# Side-chain substitutions in a nanobody against a NUDIX hydrolase

The target was an NTP pyrophosphohydrolase (NUDIX hydrolase) from Pseudomonadota.

Target sequence: MDPVICTVDVVLLTLTAEGLEVALLKREHAPFKGVAALPGGYIHARTDTDARDAARRVLLDKTGIAAPYLEQLATFSGAARDPRGWSVSIAYYALVPAATIAQAERHEVRLYSVDRLPPLPFDHGDIIETAVSRLRSKSQYSSLPCHLLGEVFTLPQLQRVYEVLMGESINKVSFRRKMTEMDMLDPVDGQFDSSGAHRPAQLYRLKPAFREQLQLLERGL

Starting nanobody, numbered sequentially along the chain: DVQLVESGGGSVQAGGSLRLSCAASGKIRRIVRMGWFRQAPGKEREGVAAGLAGSDNTYYADSVKGRFTVSLDNAENTVYLQMNSLKPEDTALYYCAALIRRESPLSGGRSRMYWGQGTQVTVSS

The two are predicted to dock like this:
């Protein structure tokens, strides 16, 4: 019986001025050396505790990012996806602020718009499409958009992220009311700048319950 | 749906050459790659060569490196296999295979592998 190649791939997503972007690196080895691809690698059975641990390791090794929000996406498998043989990828997606990628300073990591991807090897195009669809469809009734911002943020900043991911404008009053109903956020003990005529915007952070695990809400935006 | 049509098979003496072609037609959103597999009687199907669409990148099985050349015409959705210095061991049914992204992302579609019917290559000693 021929062995099955078992790997992980990570769809690292961020939001920039250009929109939703994915991090890719050029492959160092055949097949398809030099082609932009997802950060990925074999599972190290001796040292990885499980597939999620492998995904966290691969993301850190390839991109310098210590796995912020990381969630399993799906399994992609079969004889056709890899010309070397029957393979499986246990795919994950990760969400980070754009500044986190910039601060990691990995020169081979490049960001590409999810709408203008280069030629991709294997089935990496399918993996990215699946991750983007997952993010867009679940953002309406979840905390996922918060992971594209820093640890603290304002409601206008968060509203902008939701609007980009959902592809539509949201009424400001309706958005604020909905954030209250979803109850995902804690106000940060207020910084109020008394030096000017204008009140500084209230800062928020995700409640602990939402930081590491997705909780879908019964009603979303 | 998607159809793959191979041509160019036949019989040839050892040391000879053949050129296979395969055109993809139908509802094609985007070809990811096209290539060739083969299956000799009593053996498992094996990958022979493949080209990545939109790129010069290729893959070859070790047994055919230096003798076979794959090329992909992206405009015509056609893959070719130039087979030189043929050996009796190359005798097999050769299948065109294409990994094609189907419908738009909104339908949740994934790329699917499509196969041709196969074309016989026979190399006599």

Nothing was measured in a laboratory: every structure and outcome was computed.

(1) The first candidate carried N57→I in the binder's CDR2. The starting design had no reliable pose, so N57 had no identifiable partners. The change was predicted to hurt binding. The variant could not be placed reliably either, leaving no contacts to explain the result, and N57 stayed.

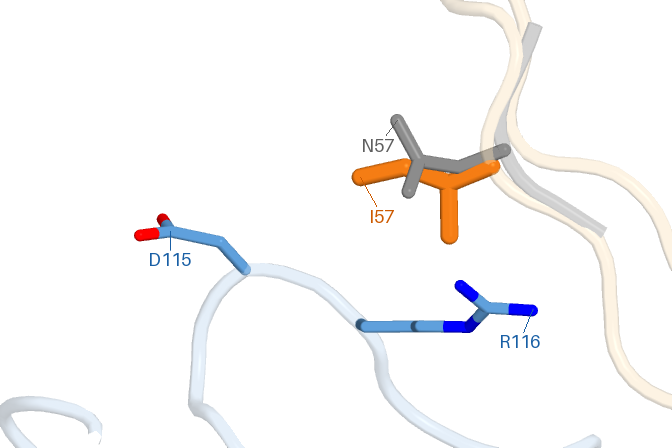
N57→I near target D115 and R116, with the old binder laid onto the new pose, the old side chain gray, the new one orange and target residues blue. Only one of the repeated predictions is pictured each time, with dashes for its possible hydrogen bonds; a bond that most other predictions lack is treated as absent in the text.

(2) R110→K exchanged one positive side chain for another in CDR3, again with no known contacts. Against the starting design, predicted binding was judged worse. The pose remained uncertain, so the cause could not be traced, and R110 was retained.

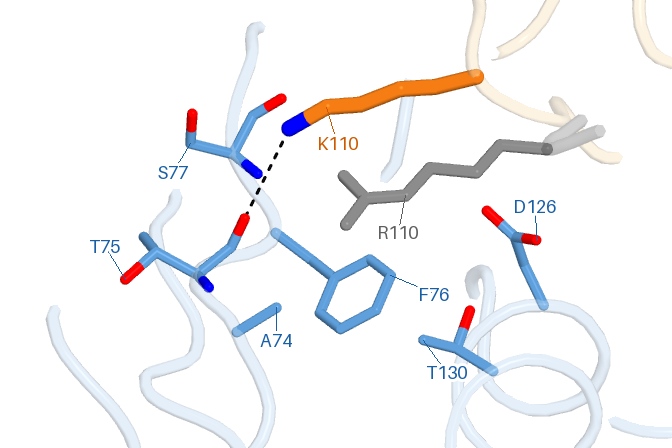
R110→K with target A74 to S77, D126 and T130.

(3) L99→F replaced a CDR3 leucine, whose partners were likewise unknown, with an aromatic residue. As a result, considerable predicted affinity was gained. A credible pose emerged, with F99 lying against target A80, R81 and D123. The broad, flat ring probably covered this patch better than a branched chain could. This candidate became the best design so far.

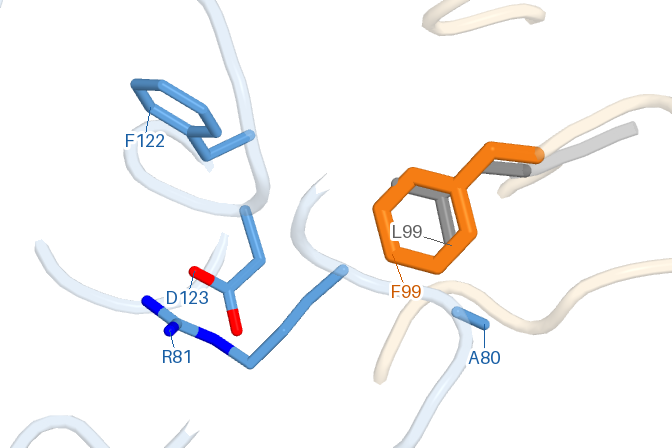
L99→F with target A80, R81, F122 and D123.

(4) Y59→R altered a CDR2 tyrosine that rested on target P31, F32 and P83. Carrying it, the binder was expected to attach far less firmly. The complex no longer had a dependable pose. Aromatic rings fit well against proline and phenylalanine, and a flexible, charged arginine was presumably a poor match for that nonpolar surface. Y59 was kept.

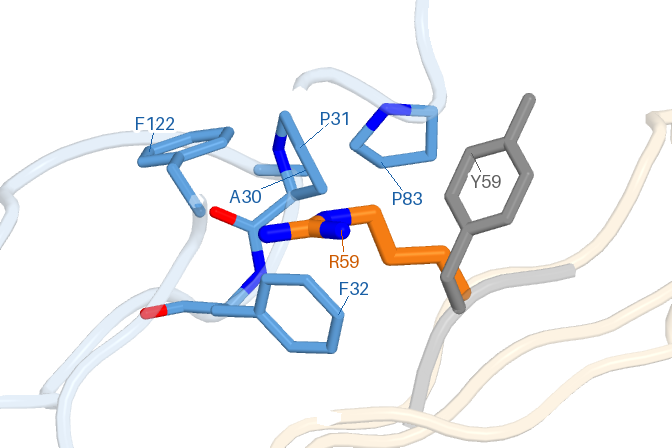
Y59→R with target A30, P31, F32, P83 and F122, the variant laid onto the earlier design's pose.

(5) R33→Y changed a CDR1 arginine that touched target F32 and hydrogen-bonded to the backbone of target A80 and R81. The variant's predicted affinity increased. Y33 kept only the bond to A80, while binder R101 gained contact with target G125 and a hydrogen bond to its backbone. A stiffer, uncharged side chain may have seated the binder better while still supplying a hydrogen bond. The substitution was carried forward.

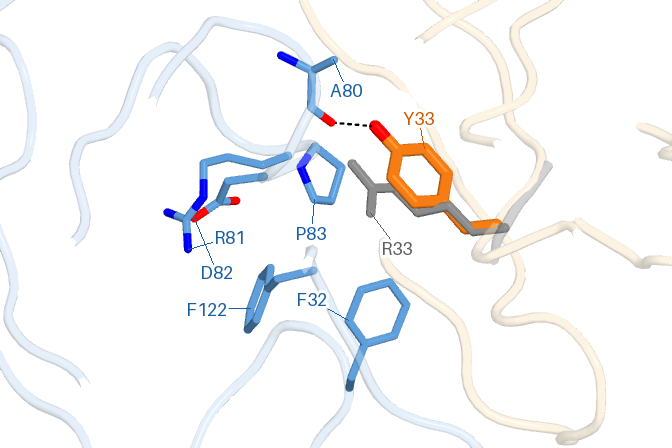
R33→Y with target F32, A80 to P83 and F122.

(6) R101→A truncated the CDR3 arginine that, besides engaging target G125, formed salt bridges with target D126 and E129. The change was predicted to hurt binding severely. A101 made no lasting contact, and binder R110 lost a hydrogen bond to the backbone of target T75. A methyl group offered neither the reach nor the charge that this acidic helix appeared to require, and R101 was retained.

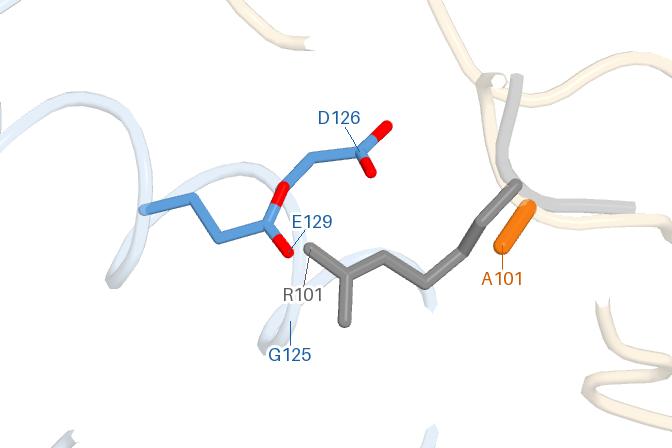
R101→A with target G125, D126 and E129.

(7) R101→Y put a large, neutral side chain in place of the same salt-bridging arginine. Against the best design so far, predicted binding was judged far worse. Y101 lay against target G125 and D126 and hydrogen-bonded to E129, and binder N57 gained a bond to the backbone of target K33. However, the salt bridges from position 101 were gone, as were those from binder R29 to target E129 and the hydrogen bond from binder R110 to target T75. Together with the alanine result, this suggested that bulk and hydrogen bonding could not replace positive charge. R101 again stayed.

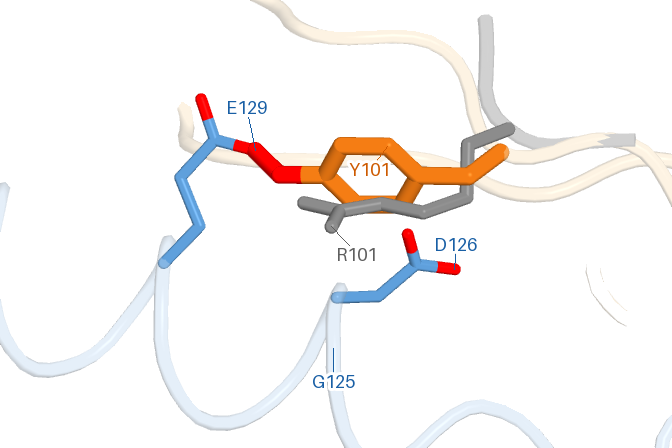
R101→Y with target G125, D126 and E129.

(8) S55→T added a methyl group to a CDR2 serine that only grazed target P119. With this substitution, predicted affinity was gained. T55 sat properly against P119, and binder L52 picked up contact with target P121. The methyl probably filled a small gap beside the proline without sacrificing the hydroxyl. This candidate became the best design so far.

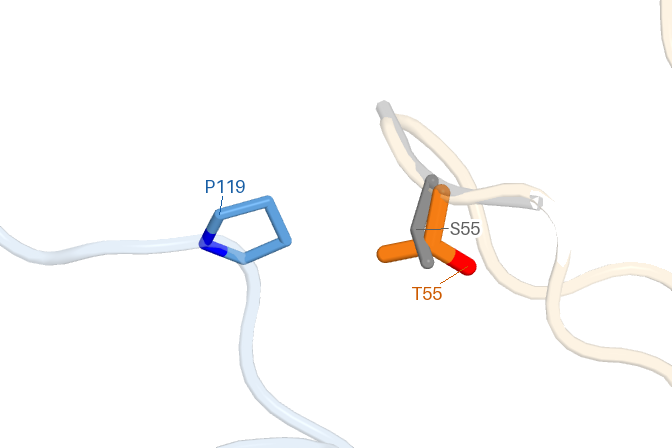
S55→T with target P119.

(9) L52→M lengthened a CDR2 side chain that nestled among target F32, V35, L120 and P121. The binder carrying it was expected to attach much less firmly. M52 kept those partners and added target P119, but binder Y59 came away from target P31 and F32. The longer, more flexible chain may have displaced its neighbor, so that reaching further came at the expense of the overall fit. L52 was kept.

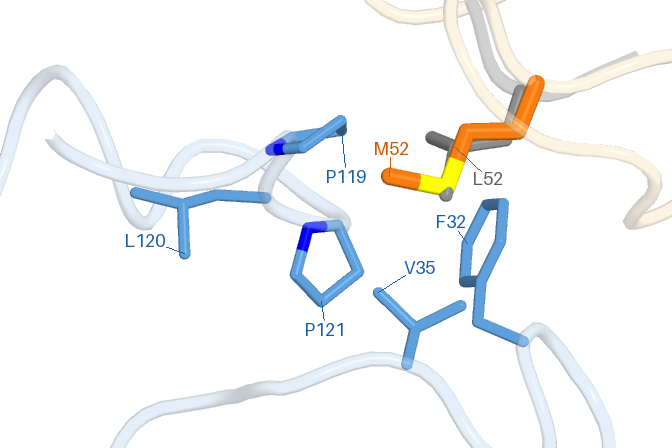
L52→M with target F32, V35, P119, L120 and P121.

(10) F99→L restored the original CDR3 leucine in place of the ring that covered target A80, R81 and D123. The variant's predicted affinity decreased. L99 touched target F122 instead; binder F37 met target A80 and P83, and binder A50 also met P83. Meanwhile binder R29 lost its salt bridge to target E129, and binder L52 left target L120 and P121. This rearrangement suggested that the ring helped set the binder's orientation, and F99 stayed.

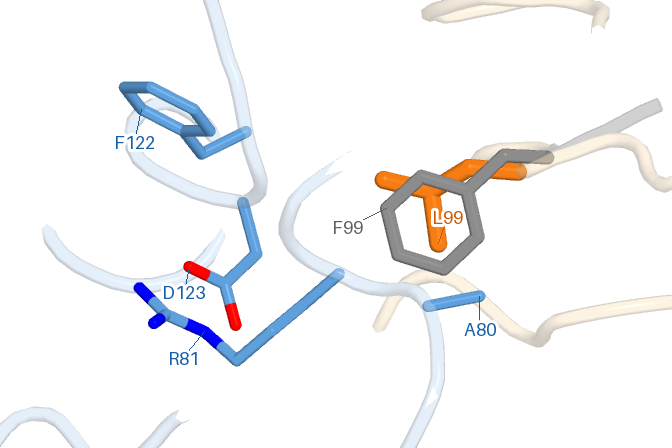
F99→L with target A80, R81, F122 and D123.

(11) Y33→W enlarged the CDR1 tyrosine, which by then rested on target P83 as well as bonding to the A80 backbone. The change was predicted to hurt binding greatly. W33 merely brushed A80. Binder R30 gained contact with target G125 and salt bridges to D126 and E129, but binder L52 lost target L120, and binder Y59 lost target P31 and F32. The larger ring probably shifted the binder off its nonpolar contacts, a loss the new salt bridges did not offset. Y33 was retained.

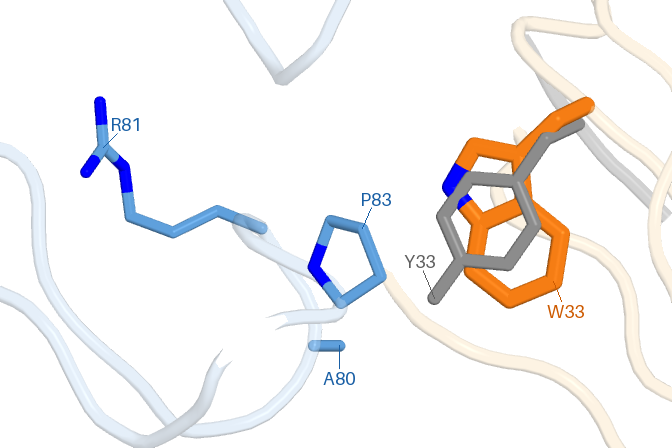
Y33→W with target A80, R81 and P83.

(12) Y33→L removed both ring and hydroxyl from the same contact with target A80 and P83. Predicted binding was judged far worse than that of the best design so far. L33 touched only target F32, and binder Y59 lost target R84. Of the four residues tried here, only arginine and tyrosine bonded to the target backbone, and tyrosine seemed to combine that bond with the better shape. It was kept.

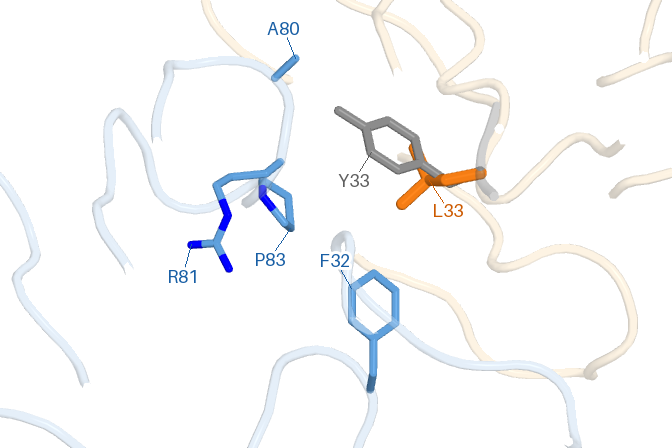
Y33→L with target F32, A80, R81 and P83.

(13) T55→I replaced the CDR2 threonine beside target P119 with a larger, wholly nonpolar residue. As a result, much predicted affinity was lost. I55 still met P119, but binder Y33 lost target P83, and binder L52 lost target L120 and P121. The site seemed to accommodate one methyl more than serine but little else, although the missing hydroxyl may also have mattered. T55 stayed.

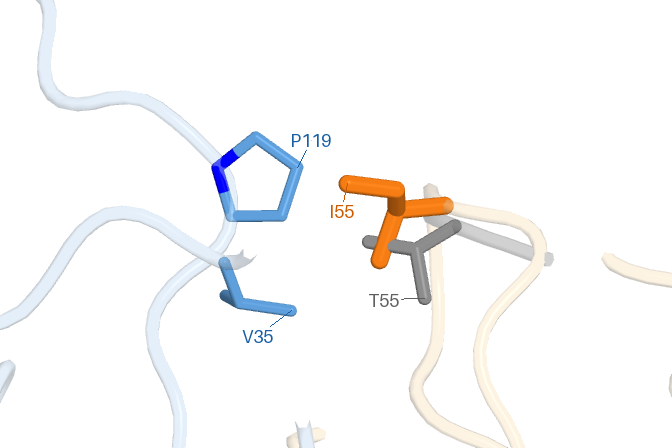
T55→I with target V35 and P119.

(14) R110→W changed a CDR3 arginine that lay along target F76. With tryptophan there, the binder was expected to attach far less firmly. W110 left F76 and only skimmed target D126 and T130, while binder L52 lost target L120. The rigid ring perhaps could not lie where arginine did. Lysine had also fared worse, though without a reliable pose, hinting that charge alone was insufficient. R110 was retained.

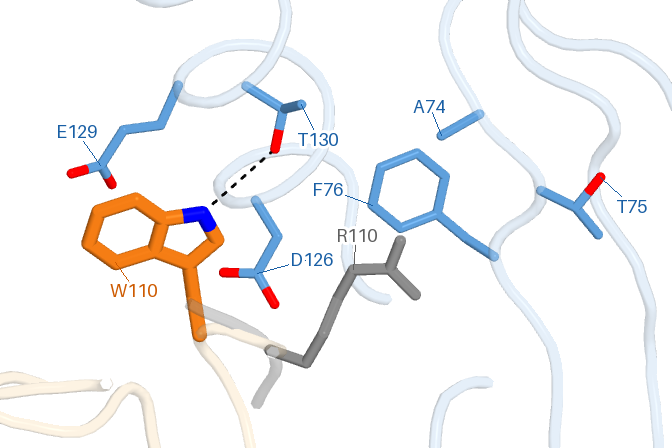
R110→W with target A74, T75, F76, D126, E129 and T130.

(15) F99→E put an acid in place of the CDR3 ring against target A80, R81 and D123. The variant's predicted affinity decreased sharply. E99 touched D123 and sat close to the negative charges of both target D123 and D126. Binder R30 gained a salt bridge to D126, but binder R101 lost its contact and hydrogen bond with target G125. Repulsion probably compounded the loss of the ring, and F99 was kept.

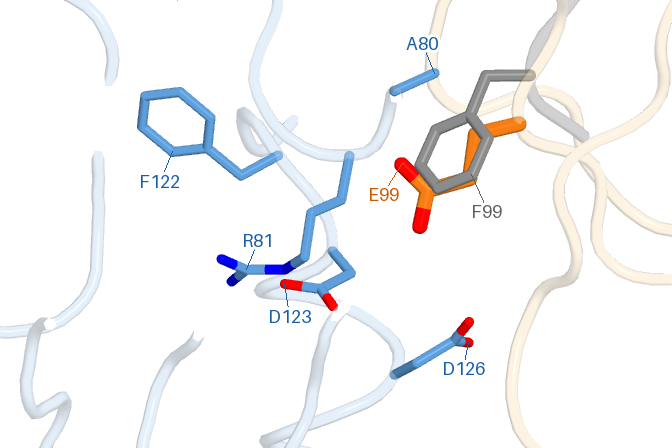
F99→E with target A80, R81, F122, D123 and D126.

The best design overall was the eighth candidate, combining L99→F, R33→Y and S55→T. It had a confidently modelled interface and was predicted to bind far better than the starting design.

Final sequence: DVQLVESGGGSVQAGGSLRLSCAASGKIRRIVYMGWFRQAPGKEREGVAAGLAGTDNTYYADSVKGRFTVSLDNAENTVYLQMNSLKPEDTALYYCAAFIRRESPLSGGRSRMYWGQGTQVTVSS

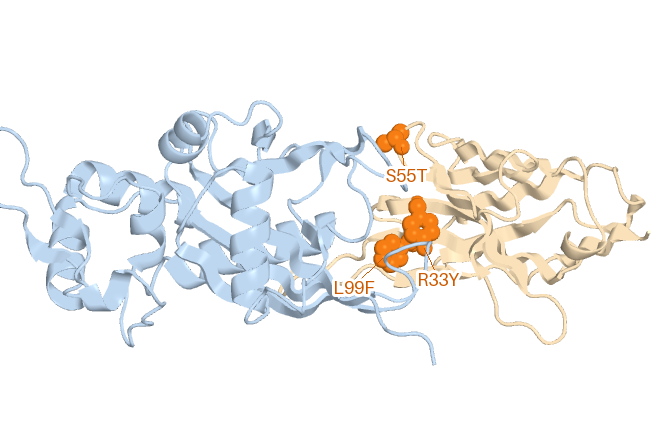
The whole final complex, with the target pale blue, the binder pale orange and the side chains that differ from the start as orange spheres.

Against this target, the predictions favored closely fitted side chains on the loops and positive charge at the acidic helix. On the loops, they favored binder F99 against target A80, R81 and D123, binder Y33 bonding to the target A80 backbone, and binder Y59 on target P31, F32, P83 and R84. Compact binder residues L52 and T55 suited the nonpolar patch formed by target F32, V35 and P119 to P121. At the helix, arginine was preferred at binder position 101, pairing with target D126 and E129, and it was also preferred at position 110 beside target F76. Binder R29, S111 and M113 contacted target E129, D126 and A80, respectively, but were never varied.

The predictions disfavored an acid or leucine at binder position 99, a neutral residue at 101, arginine at 59, leucine at 33, and longer or bulkier replacements for Y33, L52, T55 and R110. New contacts were a poor bargain when they came with the loss of established ones.